A binder for this DUF6794 domain-containing protein, from a Saprospiraceae bacterium, faces a chemically mixed surface. The site is mostly helical, with leucines, a methionine and aromatic rings lying among charged and polar groups. The problem is to cover the greasy parts closely without cutting the polar ones off from water and leaving them with no partner.

The target sequence: MNKWILGIVFMAICTVFAKAQDNKEEILSIYKERIAKERINDVYIPKDIPDAMLELDKLTENKMALGLLEANEDTVASKLHFSLGRWMQIHWGLGEGSRLMEHLKSKGLSFPDDMMDLLIRSWYRHLNGQVISEDALIQGYVQKRKKEHLERLRKSKPQSFEKPPKQEHRE

The starting design, a 65-residue minibinder: MTKDELIDMFAELLYILLNEDYERLEKLYKKFESSSDDDESTEKFRSFIKSMMESAIEYYKEYKQ

A model of the two together, with the target as the first chain:
Amino acid sequence: MNKWILGIVFMAICTVFAKAQDNKEEILSIYKERIAKERINDVYIPKDIPDAMLELDKLTENKMALGLLEANEDTVASKLHFSLGRWMQIHWGLGEGSRLMEHLKSKGLSFPDDMMDLLIRSWYRHLNGQVISEDALIQGYVQKRKKEHLERLRKSKPQSFEKPPKQEHRE
Amino acid sequence: MTKDELIDMFAELLYILLNEDYERLEKLYKKFESSSDDDESTEKFRSFIKSMMESAIEYYKEYKQ
């Protein structure tokens, strides 16, 4: 290989790195704008759990019809996960990002499925006049995920561990 | 479709989802699509119901395959 070919390869590599860096900065800027919005695609984004309950009241227009949910909380959370939960994931940005997702992450949640489950259980409790106790629910999800993470490490990596992971974020 | 009819449909949708009744879900969705909606005051509620049904139908189709 002569020095002309090496120079062309080096310049091509540098161009790819510079373009990748510009794309990363653009993506981060778009994300920051997105998570500040009160509306995404003409859908109001709740700021927190109490605000989400008020928005669900508006969206459903009739709490008396929802009072027919005589099933227990575990059943409702399970059976509505892929309907109401999926709607929340898409329209409230629990995967792509939103002010609601960032609020829930700041409280310790990392998984969209846990955010969806929290919101459905909160709604069930809201409709039934119960105290939501969102911090207790969040601690339950955090402890469950911590146990699952430790179990995966025990099964898949027998080598020594210098120190435990502090927190892992998933998107 | 009237506001009262949408409320009844939502209650039926919730019952269908709790029982995972895929056949009734498909029938309810067809009834929903064939209906007209001239009441602008219920547009957001109708859109919410439509999106819930579509999400559930998509999930059930993937799960059955």

The binder meets the target mainly through its first and third helices. Each mutant is made from the best design so far, called the baseline, and is compared with it. All structures and effects here come from computation and interface scoring, not from experiment.

What happens with K3F and L6F together? Both sit in the binder's first helix, where K3 lies against the target's E61 and forms a salt bridge with it, while L6 has no consistent contact with the target.

Result: The mutant is predicted to bind far worse, and the model cannot place it with confidence. Phenylalanine cannot form a salt bridge, which is one plausible cause, but this pair does not separate the two edits.

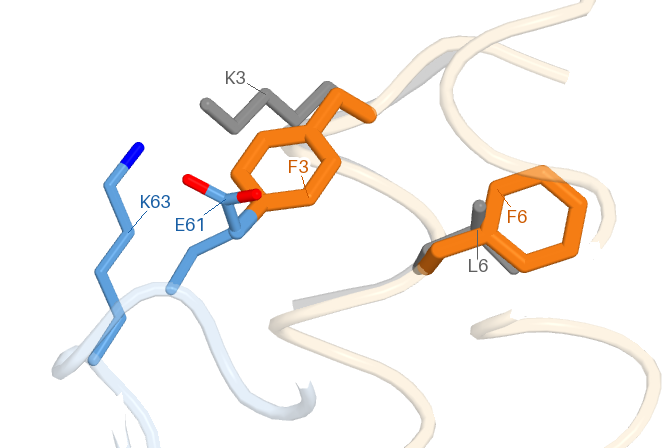
K3F and L6F near the target's E61 and K63, with old side chains in gray, new ones in orange and target residues in blue. Dashes in these pictures mark polar contacts in a single prediction; the discussion ignores those that don't recur across predictions.

What does S36E do? This serine sits in a binder loop and makes no lasting contact with the target.

Result: The score is essentially unchanged, so the baseline stays. The glutamate finds no steady partner either, and its charge presumably just faces water.

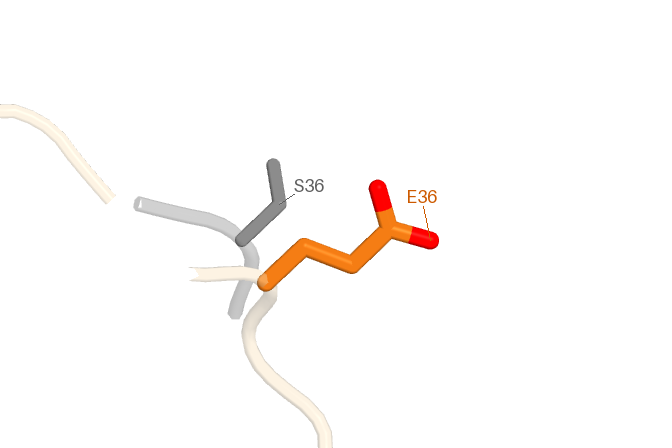
S36E, with no target residue near enough to be drawn.

How does F48M fare? From the binder's third helix, F48 rests against the target's L59, T60, L84 and W87.

Result: This mutant is inferior by the score. Methionine keeps the target's L59 and W87 but loses T60 and L84, while the binder's F10 picks up the target's W123. A thin, flexible chain probably fills this broad hydrophobic patch less well than a ring.

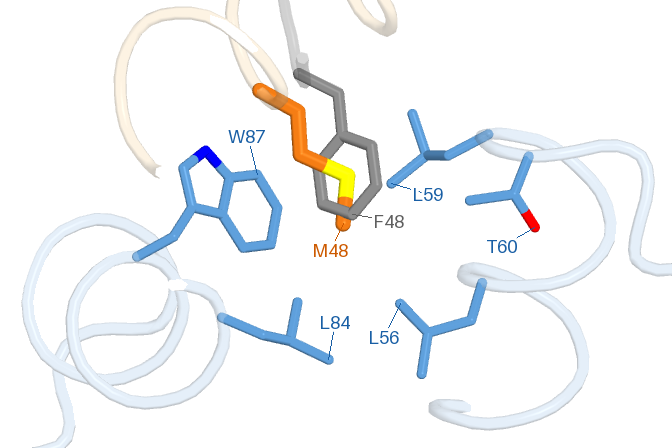
F48M among the target's L56, L59, T60, L84 and W87.

What about K3A? It shortens the binder lysine that pairs with the target's E61 to a methyl group.

Result: Predicted binding is much worse, and no reliable pose emerges. Alanine has neither the charge nor the reach of lysine, so the pairing with E61 appears to matter.

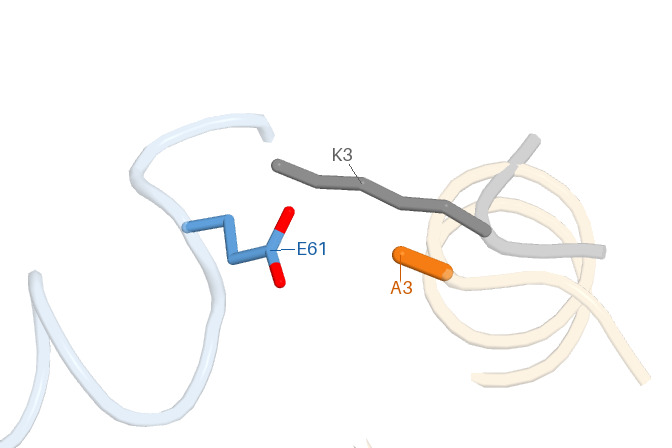
K3A beside the target's E61.

What follows from Y15Q? The tyrosine, in the binder's first helix, has no stable contact with the target.

Result: The mutant is predicted to bind better, and Y15Q enters the baseline. Glutamine just brushes the target's G67 and E70, while the binder's L18 loses contact with the target's K79. A flexible amide may suit this polar edge better than a bulky ring, though such light contacts do not really explain the gain.

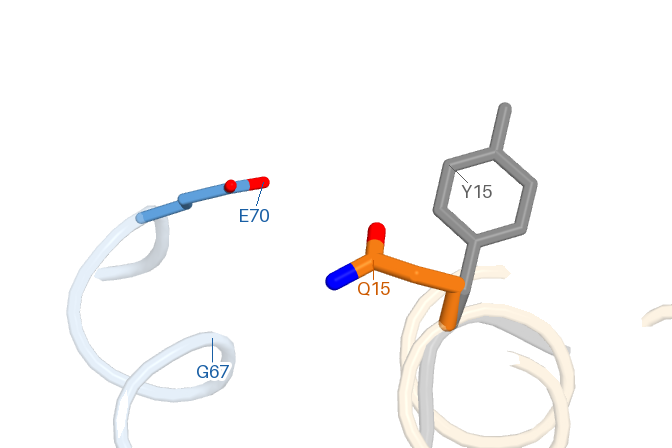
Y15Q near the target's G67 and E70.

How do L17W and S51N act together? The binder's L17, in the first helix, sits against the target's L80 and S83. Its S51, in the third, touches the target's W87.

Result: The pair is far inferior by the score, with no dependable pose. Tryptophan may be too large for the leucine's space, or asparagine may sit poorly against an aromatic ring. Either edit could be responsible.

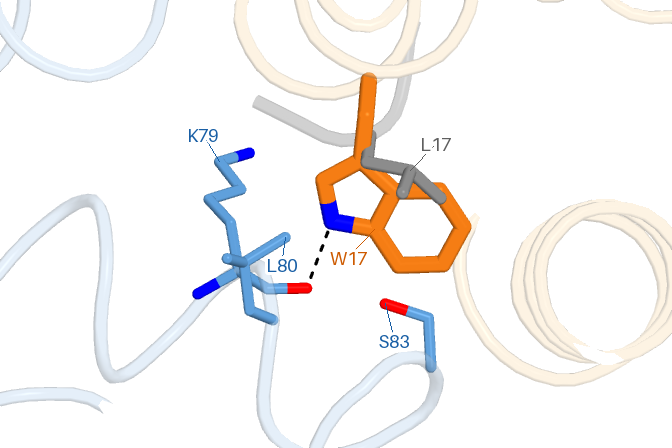
L17W with the target's K79, L80 and S83.

What is the effect of A56V? This alanine in the binder's third helix only grazes the target's F82 and S83.

Result: Predicted binding falls sharply. That happens even though valine now rests on the target's S83, the binder's Q15 hydrogen-bonds to the target's E70, and the binder's L18 regains the target's K79. The contacts do not account for the loss. Valine's branch may crowd the spot, and it favors a helix less than alanine does.

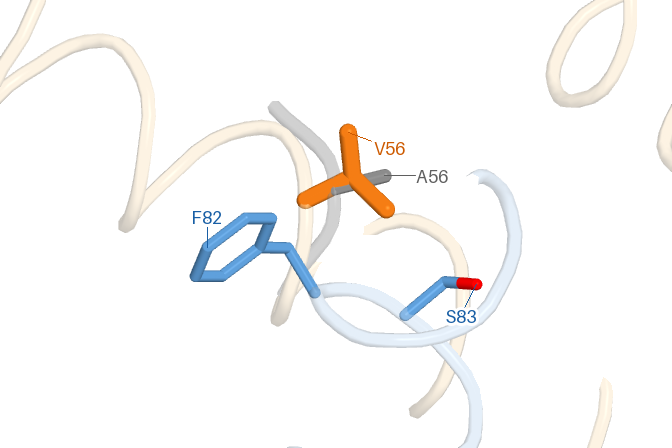
A56V next to the target's F82 and S83.

What comes of Q15Y with L17V? The first edit restores tyrosine where the binder's Q15 skims the target's G67 and E70. The second shortens the leucine lying on the target's L80 and S83.

Result: This mutant is predicted to bind much worse, and its position on the target is uncertain. Undoing the earlier gain probably costs something, but the pair cannot show how much of the drop belongs to each edit.

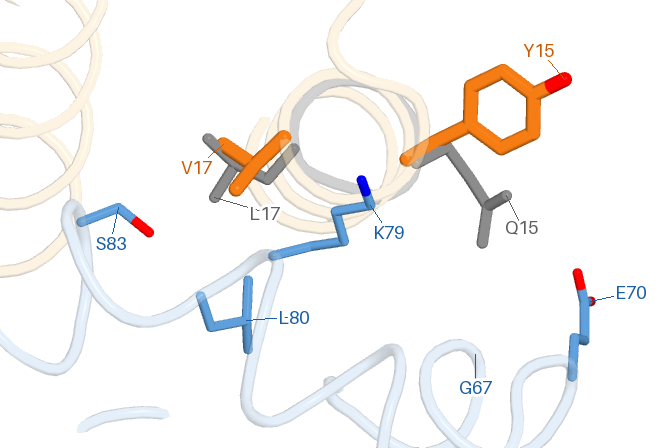
L17V and Q15Y, laid onto the earlier design's pose, with the target's G67, E70, K79, L80 and S83.

What does K3F do alone? It again replaces the binder lysine that forms a salt bridge with the target's E61, this time leaving the binder's L6 in place.

Result: By the score it is far inferior. The ring still touches E61, but the salt bridge is gone. Since both a small and a large nonpolar residue lose heavily here, the positive charge is the likely requirement.

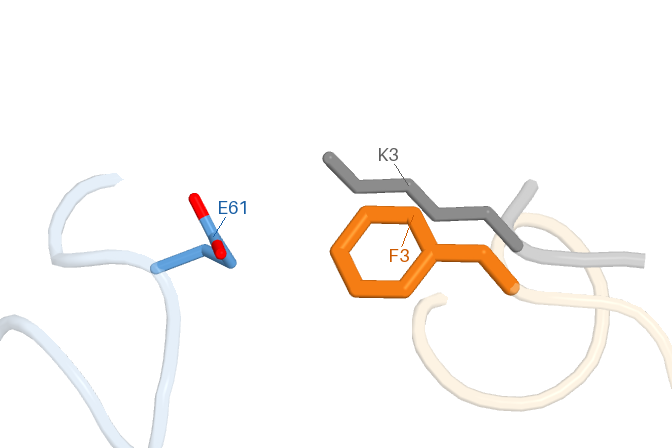
K3F beside the target's E61.

And L17V by itself? The binder keeps Q15, changing only the leucine that contacts the target's L80 and S83.

Result: The model predicts far worse binding and settles on no trustworthy pose. L17V is therefore enough for a large loss without Q15Y. Valine is a carbon shorter and branches next to the backbone, so it may not reach the same surface.

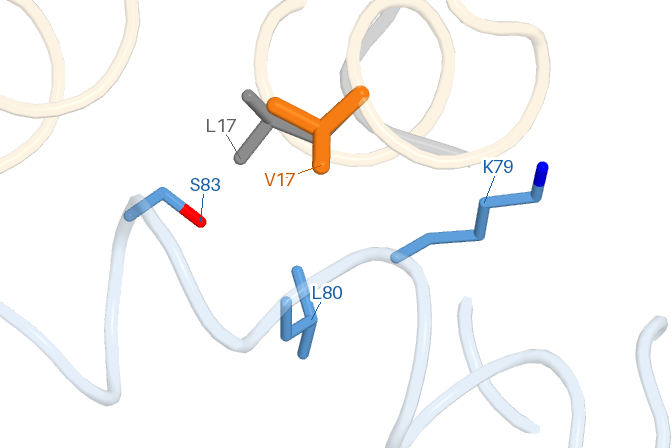
L17V with the target's K79, L80 and S83.

How does L17I compare? Isoleucine has the same atoms as the binder leucine that meets the target's L80 and S83, but it branches in a different place.

Result: It too is far inferior by the score. Isoleucine contacts the target's K79 and L80 but loses S83, and the binder's L18 also touches K79. With size and hydrophobicity nearly unchanged, shape is the likely issue, which would also fit the valine and tryptophan mutants.

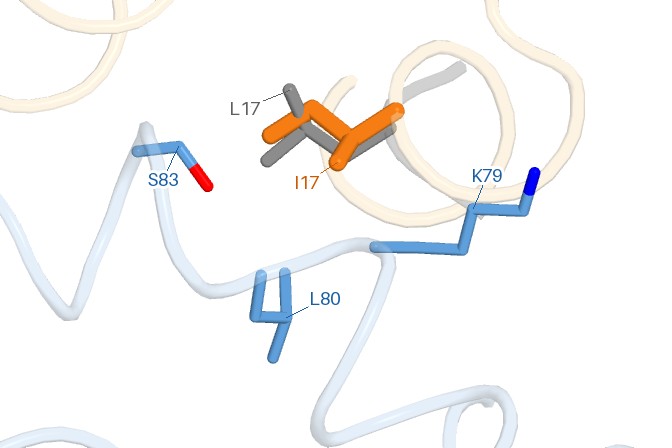
L17I with the target's K79, L80 and S83.

What does F10Y change? It adds a hydroxyl to a ring in the binder's first helix that, in this baseline, lies against the target's T60, M64 and A65.

Result: The mutant is predicted to bind worse. Tyrosine keeps T60 but loses M64 and A65. The hydroxyl probably lacks room or a partner in this largely nonpolar spot, shifting the ring.

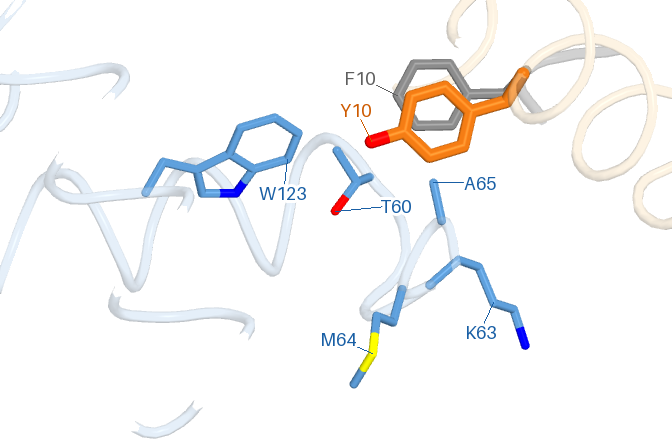
F10Y among the target's T60, K63, M64, A65 and W123.

What happens with S51V? The serine, in the binder's third helix, touches the target's W87.

Result: Predicted binding is far better, and the baseline takes on S51V. Valine keeps W87 and also reaches the target's H91. Its methyl groups likely cover these rings better than a small hydroxyl can. The same residue that loses at binder positions 17 and 56 wins here, a reminder that fit is local.

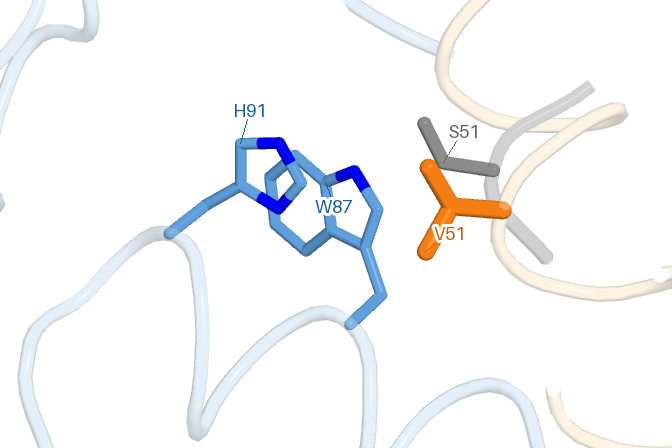
S51V against the target's W87 and H91.

How do A11K and F45L fare as a pair? In the binder's first helix, A11 makes only faint contact with the target's M64. In the third, F45 by now only skims the target's L59 and T60.

Result: The pair is superior by the score, and both edits join the baseline. Each new side chain lies against the target's M64. Lysine's long carbon stem can serve as a nonpolar surface while its charged tip stays in water, so the two may enclose the methionine together. Neither edit can be credited alone.

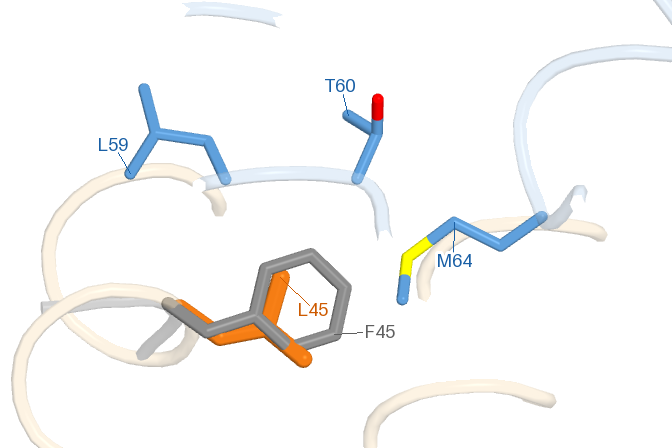
F45L with the target's L59, T60 and M64.

What about A56L? The binder's A56 still sits at the fringe of the target's F82 and S83.

Result: This mutant is predicted to bind worse. Leucine makes the same marginal contacts, and the binder's Q15 gains a hydrogen bond to the target's E70, so the contacts give no clear cause. Both larger residues tried here lose, which suggests limited room.

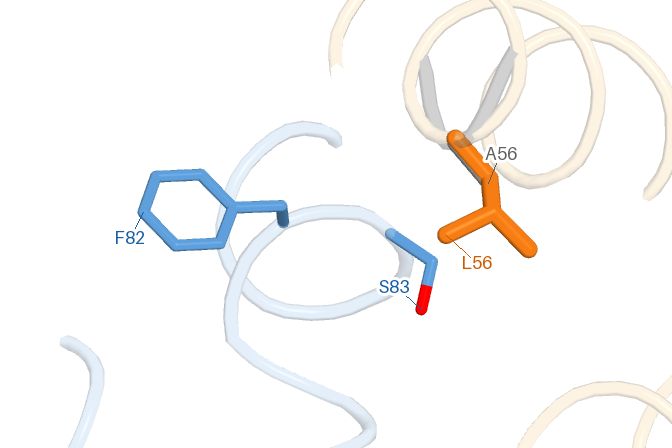
A56L next to the target's F82 and S83.

What do K11F and Q15Y do together? In the binder's first helix, K11 rests on the target's M64, and Q15 lightly touches the target's G67 and E70.

Result: The score puts this mutant far below the baseline. F11 contacts the target's K63, M64 and A65, while Y15 has no steady partner. The binder's F10 loses M64 and A65, its I7 moves from M64 to the target's E61 and K63, and its K3 lies closer against E61. The new ring may displace its neighbors, but Q15Y also undoes an earlier gain, so the cause is unresolved.

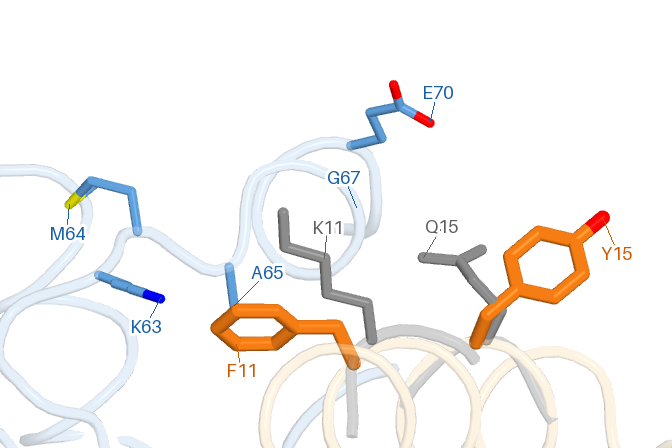
K11F and Q15Y with the target's K63, M64, A65, G67 and E70.

What is the outcome of E20Y with V51Q? The binder's E20, in a loop, lies against the target's K79 and forms a salt bridge with it. Its V51 covers the target's W87 and H91.

Result: Worse binding is predicted. Y20 still touches K79 and hydrogen-bonds to the backbone of the target's S78, but the salt bridge is lost. Q51 keeps both rings and hydrogen-bonds to W87. The new bonds may not repay the loss of a charge pair and a nonpolar cover, though the edits are not tested separately.

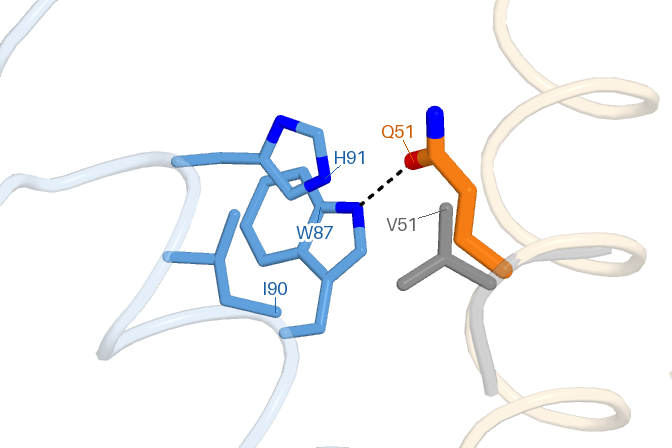
V51Q with the target's W87, I90 and H91.

The best design overall carries A11K, Y15Q, F45L and S51V. It is predicted to bind far better than the starting design, and its interface is modelled with confidence.

Its sequence: MTKDELIDMFKELLQILLNEDYERLEKLYKKFESSSDDDESTEKLRSFIKVMMESAIEYYKEYKQ

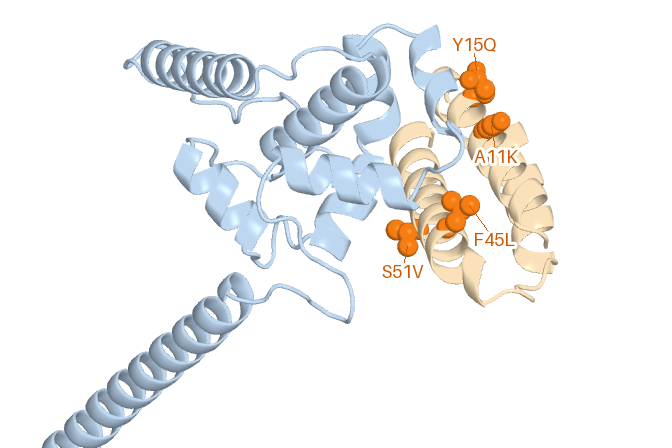
The whole final complex, with the target in pale blue, the binder in pale orange and the side chains that differ from the start as orange spheres.

For this target, the predictions favor a closely fitted nonpolar center. On the binder's first helix, that means phenylalanine at 10 against the target's T60, M64 and A65, and leucine at 17 against the target's S83. On the third, it means phenylalanine at 48 over the target's L59, L84 and W87, and a compact nonpolar valine at 51 on the target's W87 and H91. Lysine at binder position 11 and leucine at 45 are favored as a pair around the target's M64. The binder's I7, L14, L18, M52, S55 and Y59 complete the modelled interface, though no edit tests them.

At the edges, the predictions favor a positive charge at binder position 3 for the target's E61, and glutamine over tyrosine at 15. A negative charge at 20 for the target's K79 looks worth keeping, on weaker evidence. They argue against nonpolar residues at 3, valine or isoleucine at 17, a hydroxyl on the ring at 10, methionine at 48, and enlarging the alanine at 56. Extra contacts are no guarantee, since several mutants gain hydrogen bonds and are still predicted to bind worse.